Side chains at the interface of a minibinder and a DUF1857 protein

A tryptophan on a β-strand lies amid the nonpolar side chains of this site, with arginines and acidic residues around the rim. The target is a DUF1857 family protein from Streptomycetaceae, and the binder is a helical minibinder of 86 residues. All structures and changes in binding here come from calculation, not experiment.

Target sequence: MQINVTEPVNDPSRPGQYVVTRAELWAGLLSKAEYAVPFVAGMTDCTVLERRPDGLVREVVVRGERIREDVVFQEGRRVSFHRQDARATWVIHNEIGEDEAGGLTLTFASEVEFHGPAADAGHDDEAVARMRAGTRQVVRNTLDVIRERVAARIAESEPEPVR

Starting binder: ESDFEDLLKMLIEQVIIFFPFFMSPEDAKAWFKEVLKKYLKELGYGDDDDGDDDDDEIIELLEEIESASSDEFIELLKKLLKRKKR

Folding the sequences together gives this model.
Amino acid sequence: MQINVTEPVNDPSRPGQYVVTRAELWAGLLSKAEYAVPFVAGMTDCTVLERRPDGLVREVVVRGERIREDVVFQEGRRVSFHRQDARATWVIHNEIGEDEAGGLTLTFASEVEFHGPAADAGHDDEAVARMRAGTRQVVRNTLDVIRERVAARIAESEPEPVR
Amino acid sequence: ESDFEDLLKMLIEQVIIFFPFFMSPEDAKAWFKEVLKKYLKELGYGDDDDGDDDDDEIIELLEEIESASSDEFIELLKKLLKRKKR
């Protein structure tokens, strides 16, 4: 089963909006890989267990569920989260791209291979639609957090006037 | 009996797999309820039945699901797994 959601990073119809760069977007995705609590509703813990040059292993707690993920980086392009248990093999990609106009996009692509009794529910049209909607909300939340951090970083780089 | 228990286990496990990342608690509850009703109808439960005891148990389950808050829903599902004979 595959669920792909793509959102624009910047809005060209808002000329006063700060334009998030590819480098800023990438730094945000790496930050989410290391500590996802601010980005994911219901996540209460995110602990890196092992670091490698091209990834990390982490354990997260989301809505009381403890989940171990193997995270793989493709520099400047994609962060991939791998989870596997007896029920499913699961990978989620957070991928930077460009639309036809050259504008930055963020895609969350989920690939789930079910094992055993869970295999049939993934093809239900309503389930897929709800999963896609939930994925879109996570993409938008991720972009909101990144924009807030970029804005805060810019504000802090300006000199304090008094006191 | 066996068909219902297999269906229930399948749906509960899929919520647990998907819920943390794909769905809010409200979406997970709504999805579980809709899919459960759909499959129960395909198995012949909950239609113009003549008072089968299995239908009463199913109705009671649906009422439990409806009355649970979205936050309580995942704990309800875990309890239902625990009540199975395994």

Each round modifies the template, the best design so far, and is compared with it. Substituted residues belong to the binder, and the partners they touch belong to the target.

Round 1 is Phe21Thr, in the loop after helix 1, where the phenylalanine rests against Ile67, Trp90 and Ile92. Predicted affinity is about the same, and the template stays. The variant cannot be placed reliably, so the threonine's contacts are unknown.

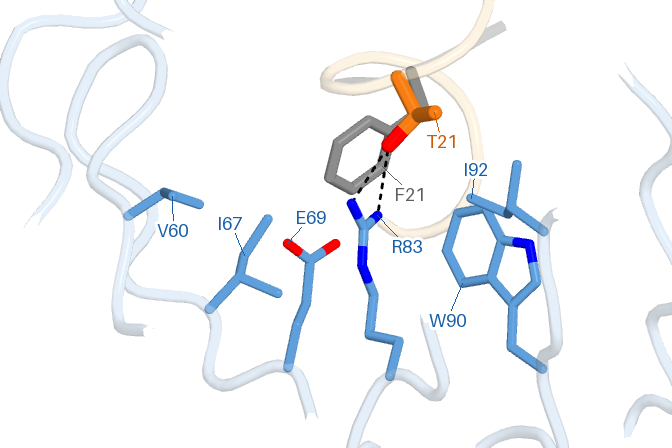
Phe21Thr near Ile67, Trp90 and Ile92, with the old side chain gray, the new one orange and target residues blue. Throughout, dashed lines are the polar contacts of just the one model drawn; the text counts only contacts that most of the models share.

Round 2 is Pro20Glu/Ser24Arg/Lys78Asn. Pro20 ends helix 1 against Val62, Glu65 and Ile67, with a backbone hydrogen bond to Arg63. Loop residue Ser24 grazes Arg63, and Lys78 in helix 4 pairs with Glu65. The variant is predicted to bind more weakly and is dropped. Its pose is uncertain, though like charges near Glu65 and Arg63, or the lost lysine, could be responsible.

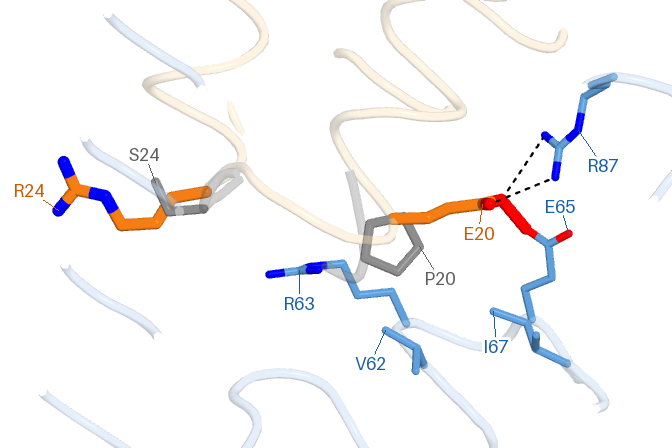
Pro20Glu and Ser24Arg with the target's Val62, Arg63, Glu65 and Ile67.

Round 3, Ile17Val/Phe19Leu/Pro20Thr, alters the end of helix 1. Ile17 touches Arg87, Ala88 and Trp90, and its backbone bonds to Arg83. Phe19 leans on Arg63, and Pro20 sits as before. Predicted affinity is far higher, and this becomes the template. Val17 trades Trp90 for Phe114, Leu19 adds a backbone hydrogen bond to Arg63, and Thr20 hydrogen-bonds to Arg83. The helix end may seat better, but the credit cannot be divided.

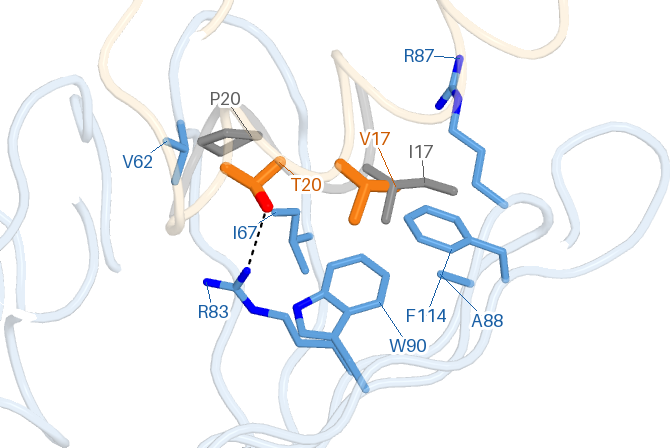
Ile17Val and Pro20Thr with the target's Ile67, Arg83, Arg87, Trp90 and Phe114.

Round 4 is Met10Ala, earlier in helix 1, where methionine lies on Pro117 and Ala121. The substitution is computed to be favorable and is kept. Ala10 meets Asp120 and Ala121, and the binder's Leu11 also reaches Ala121. Alanine's helix preference may help, though the contacts offer no clear explanation.

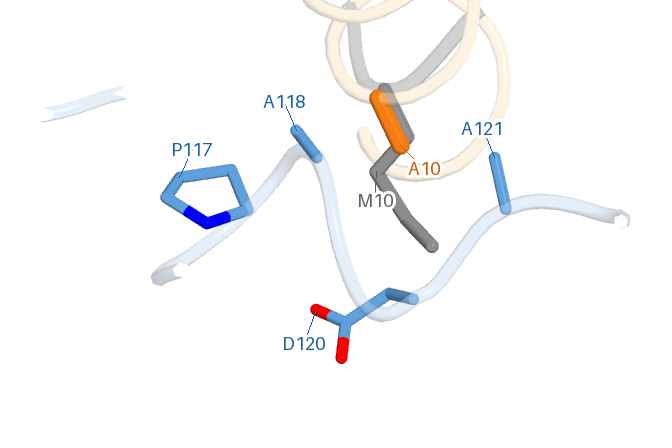
Met10Ala beside the target's Pro117, Asp120 and Ala121.

Round 5 is Ile16Met/Phe18Glu/Trp31Phe. In helix 1, Ile16 touches Glu65 and Arg87, while Phe18 nestles among Phe114, Ala127 and Met131. Trp31 in helix 2 hydrogen-bonds to Asp124 and covers Glu126, Ala127 and Arg130. This design is predicted to bind far more weakly and is discarded. The binder shifts: Glu18 leaves Phe114 and pairs with Arg130, Met16 keeps only Arg87, and Phe31 only Arg130. A charge in a nonpolar pocket and the missing indole hydrogen bond are both plausible costs.

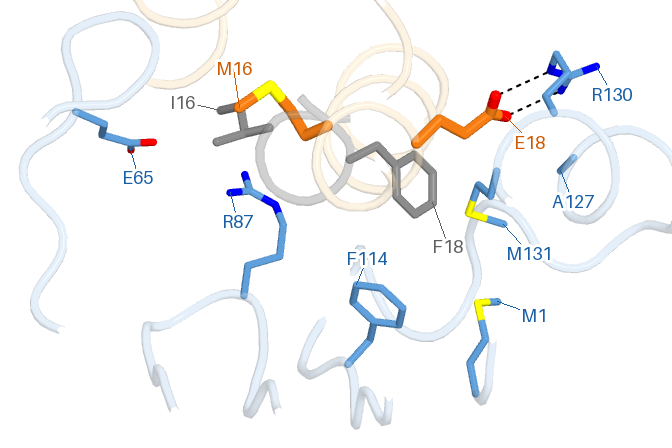
Phe18Glu and Ile16Met with the target's Arg87, Phe114, Ala127, Arg130 and Met131.

Round 6, Phe21Leu, replaces a ring that now contacts Ile92, Phe108 and Val138. Predicted affinity is essentially unchanged, so the template stands. Leu21 settles by Trp90, Ile92, Ser110 and Met131, while the binder's Phe22 takes over Val138, perhaps compensating.

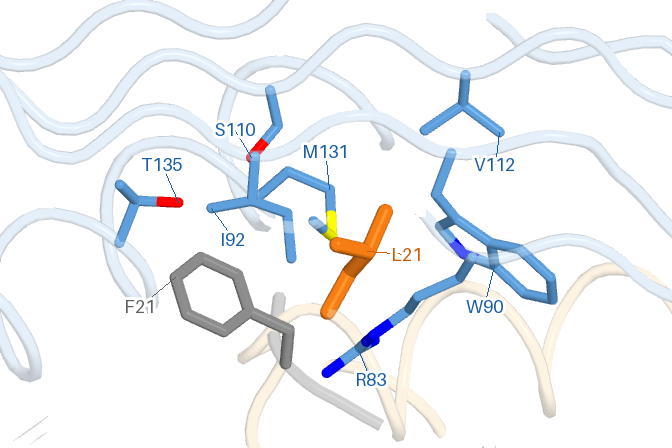
Phe21Leu among the target's Trp90, Ile92, Ser110 and Met131.

Round 7 is Glu13Asp/Phe21Thr/Leu81Glu. Glu13 in helix 1 touches Ala118 and forms a salt bridge with Arg87, Phe21 sits as just described, and Leu81 in helix 4 brushes Arg87. The design is predicted to bind more tightly and becomes the template. Asp13 keeps the salt bridge, and Glu81 adds its own to Arg87 despite lying near Glu65. Thr21 hydrogen-bonds to Trp90 and touches Ile92 and Met131. Since Phe21Thr alone was neutral on the starting design, the acids may matter more, although this round cannot separate them.

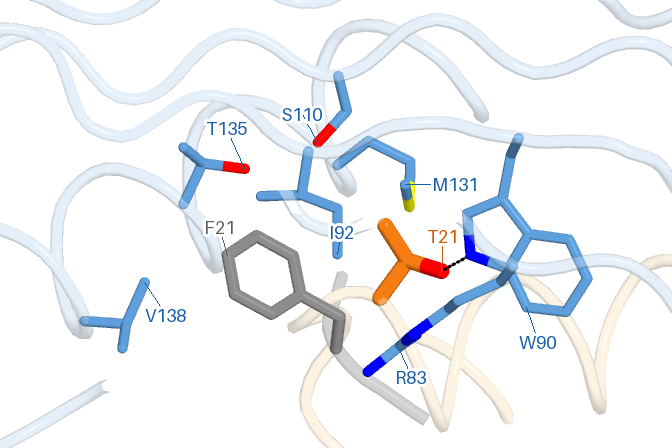
Phe21Thr with the target's Trp90, Ile92 and Met131.

Round 8 is Ala30Tyr, at a helix 2 position just within reach of Arg130. The computed effect is negligible, and alanine stays. The tyrosine lies against Arg130, but contact with this flexible rim residue apparently adds little.

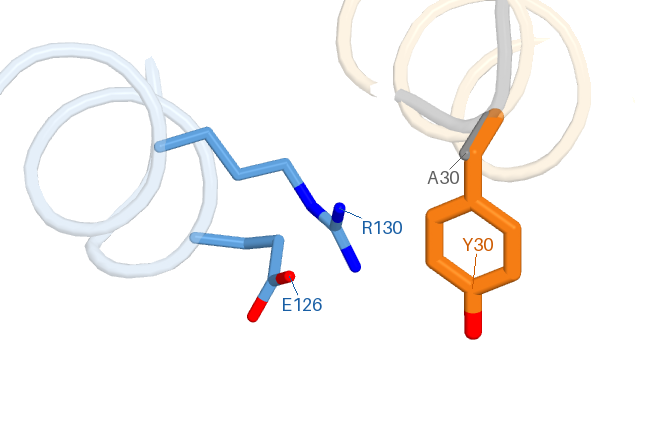
Ala30Tyr near the target's Glu126 and Arg130.

Round 9 is Phe18Met/Leu19Met/Asp27Glu. Phe18 contacts Met1, Phe114, Ala127 and Met131, Leu19 skims Val62 and Arg63, and Asp27 in helix 2 forms a salt bridge with Arg130. Predicted affinity is lower, and the set is dropped. Met18 retains only Met131, Met19 stays peripheral, and Glu27 loses the salt bridge. Poorer pocket filling or the lost charge pair could account for it.

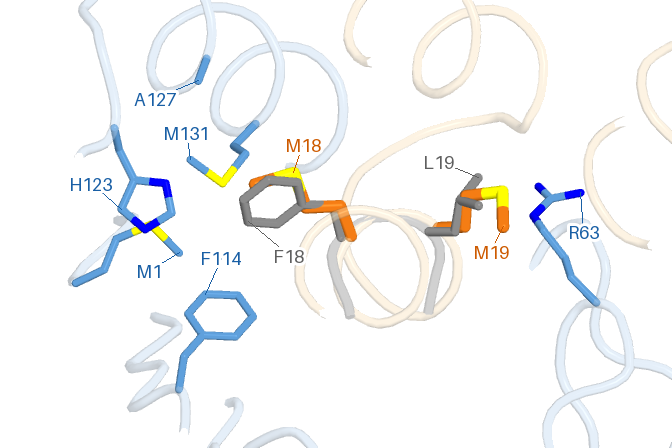
Phe18Met and Leu19Met with the target's Met1, Arg63, Phe114, Ala127 and Met131.

Round 10, Thr21Asn, replaces the loop's hydrogen-bond partner for Trp90. The variant is predicted to bind about as well, and threonine stays. Asn21 keeps Ile92 and Met131 but loses that bond, which therefore seems dispensable.

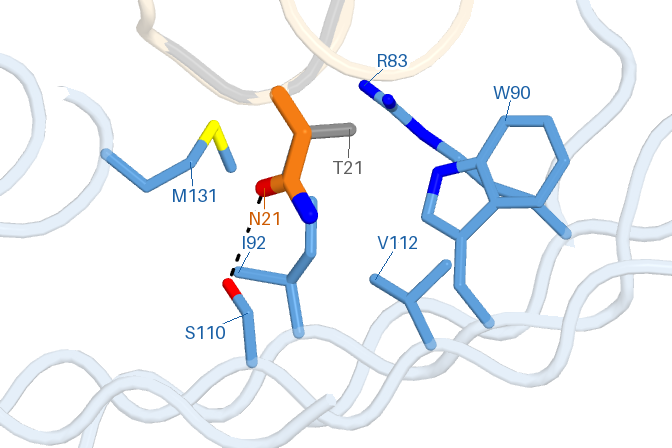
Thr21Asn beside the target's Trp90, Ile92 and Met131.

Round 11 is Phe18Leu alone, in the pocket of Met1, Phe114, Ala127 and Met131. It is computed to be unfavorable and is not kept. Leu18 reaches only Met131, and the binder's Asp27 and Trp31 lose their bonds to Arg130 and Asp124. Being nonpolar seems insufficient here: the broad ring probably fills the pocket and helps position helix 2.

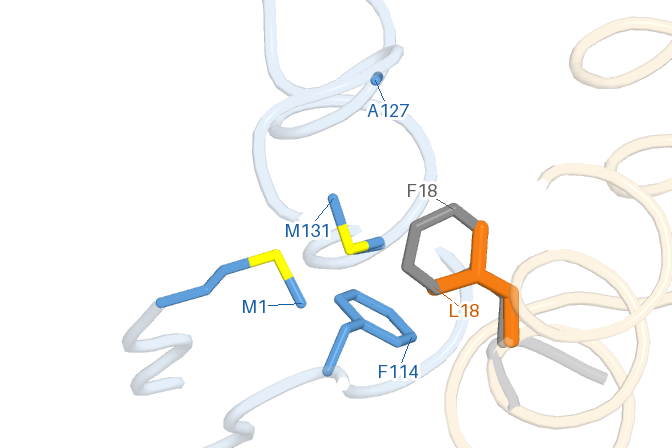
Phe18Leu among the target's Met1, Phe114, Ala127 and Met131.

Round 12 is Phe18Leu/Ala30Lys/Glu63Lys. Besides the same pocket residue, it changes Ala30, at the edge of Arg130, and the binder's Glu63 in helix 3, which has no lasting target contact. Predicted affinity is lower, and the template is retained. Leu18 touches Phe114 and Met131, the same helix 2 bonds disappear, and neither lysine gains a partner. Losing the ring is probably explanation enough.

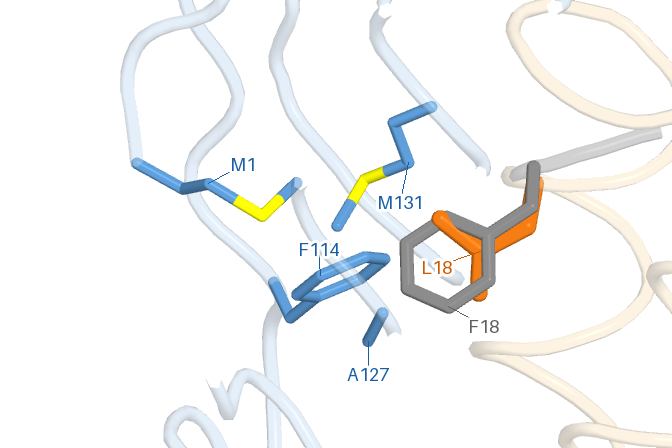
Phe18Leu with the target's Met1, Phe114, Ala127 and Met131.

Round 13 is Gln14Ser/Phe22Leu/Asp27Ala. Gln14 in helix 1 touches Phe114 and hydrogen-bonds to the backbone of Ala118 and Gly122. Loop residue Phe22 sits among Val40, Ile92, Phe108, Thr135 and Val138, and Asp27 pairs with Arg130. The combination is computed to be strongly unfavorable and is set aside. Ser14 bonds to His123 instead, Leu22 keeps only Thr135 and Val138, gaining a backbone bond to the former, and Ala27 cannot form a salt bridge. Each shorter side chain gives something up, and their shares are unknown.

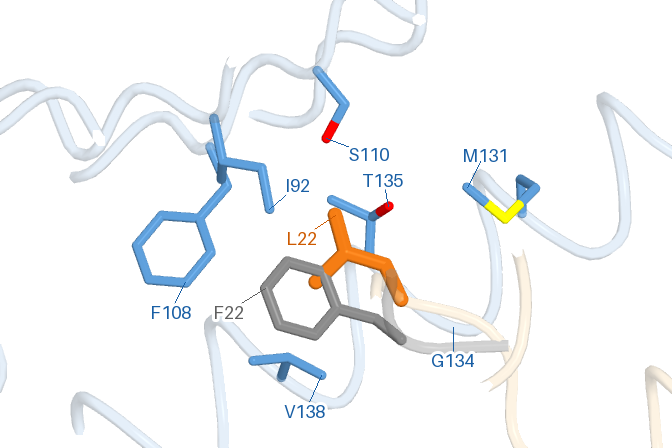
Phe22Leu with the target's Ile92, Phe108, Thr135 and Val138.

Round 14 is Asp13Ile/Asp27Asn/Lys38Thr. The aspartates pair with Arg87 and Arg130 respectively, and Lys38 in helix 2 only just meets Asp124. The variant is predicted to bind more weakly and is dropped. Ile13 lies against Arg87 and Ala118, Asn27 hydrogen-bonds to Arg130, and Thr38 has no stable partner. Neutral contacts appear to be poor replacements for the salt bridges, though no single substitution is isolated.

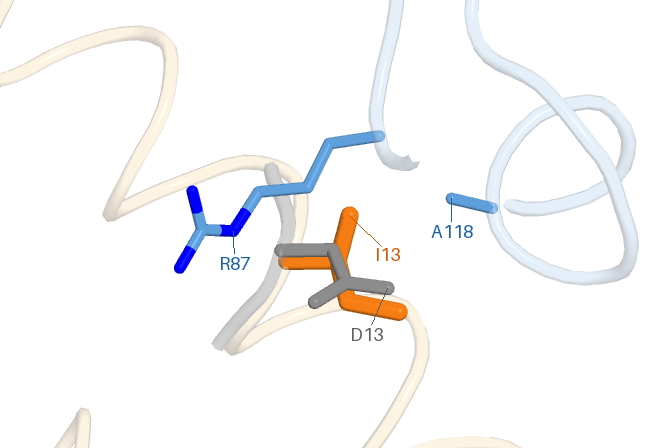
Asp13Ile beside the target's Arg87 and Ala118.

Round 15 is Ala10Tyr, where alanine now touches Pro117. Predicted affinity hardly moves, so alanine remains. Tyr10 contacts Ala118 and bonds to its backbone, while the binder's Gln14 loses those same interactions, suggesting an even trade. Bulk alone thus seems not to explain round 4.

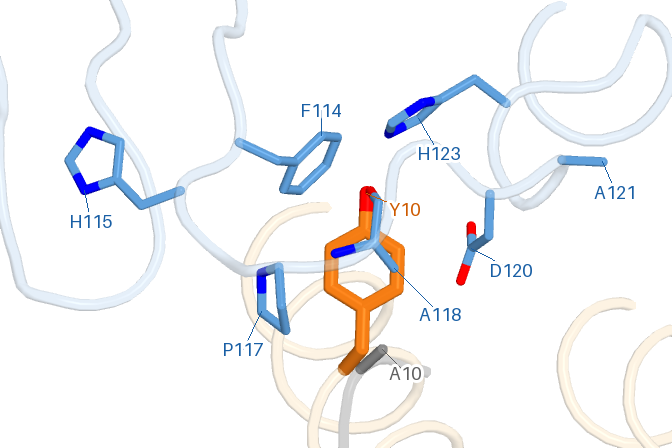
Ala10Tyr near the target's Pro117, Ala118 and Ala121.

Round 16, Glu81Leu, restores the original residue in place of the acid that pairs with Arg87 near Glu65. Predicted affinity is lower, and glutamate stays. Leu81 makes no persistent contact, and the binder's Lys78 loses a hydrogen bond to the Arg63 backbone. Attraction to Arg87 likely outweighs repulsion from Glu65, supporting a role for Glu81 in round 7.

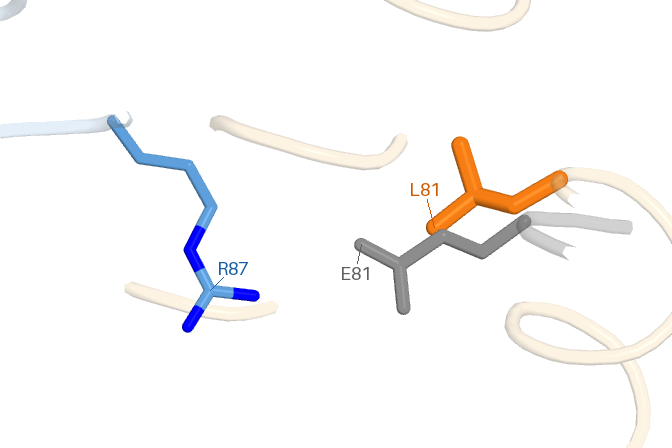
Glu81Leu next to the target's Arg87.

The best design is the round 7 template, carrying Met10Ala/Glu13Asp/Ile17Val/Phe19Leu/Pro20Thr/Phe21Thr/Leu81Glu. It is predicted to bind far more tightly than the start, with a confidently modelled interface.

Final binder: ESDFEDLLKALIDQVIVFLTTFMSPEDAKAWFKEVLKKYLKELGYGDDDDGDDDDDEIIELLEEIESASSDEFIELLKKLEKRKKR

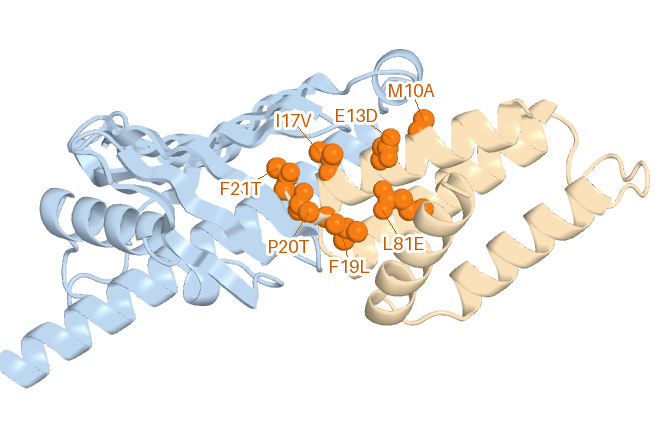
The final complex, with the target pale blue, the binder pale orange and side chains that differ from the start as orange spheres.

For this target, the predictions favor nonpolar anchors ringed by acids that meet its arginines. The clearest single-substitution evidence supports phenylalanine at binder position 18, against Phe114 and Met131, and glutamate at 81, facing Arg87. Evidence from combinations supports Val17, Leu19 and Thr20 at the end of helix 1, Phe22 near Ile92 and Phe108, aspartates at 13 and 27 for Arg87 and Arg130, and hydrogen-bonding Gln14 and Trp31. Position 10 does better with alanine than methionine and tolerates tyrosine, while 21 and 30 accept varied side chains. The predictions argue against giving up the ring at 18, neutralizing the acids that face arginines and, less certainly, shrinking Phe22 or placing an acid at 20 beside the target's Glu65.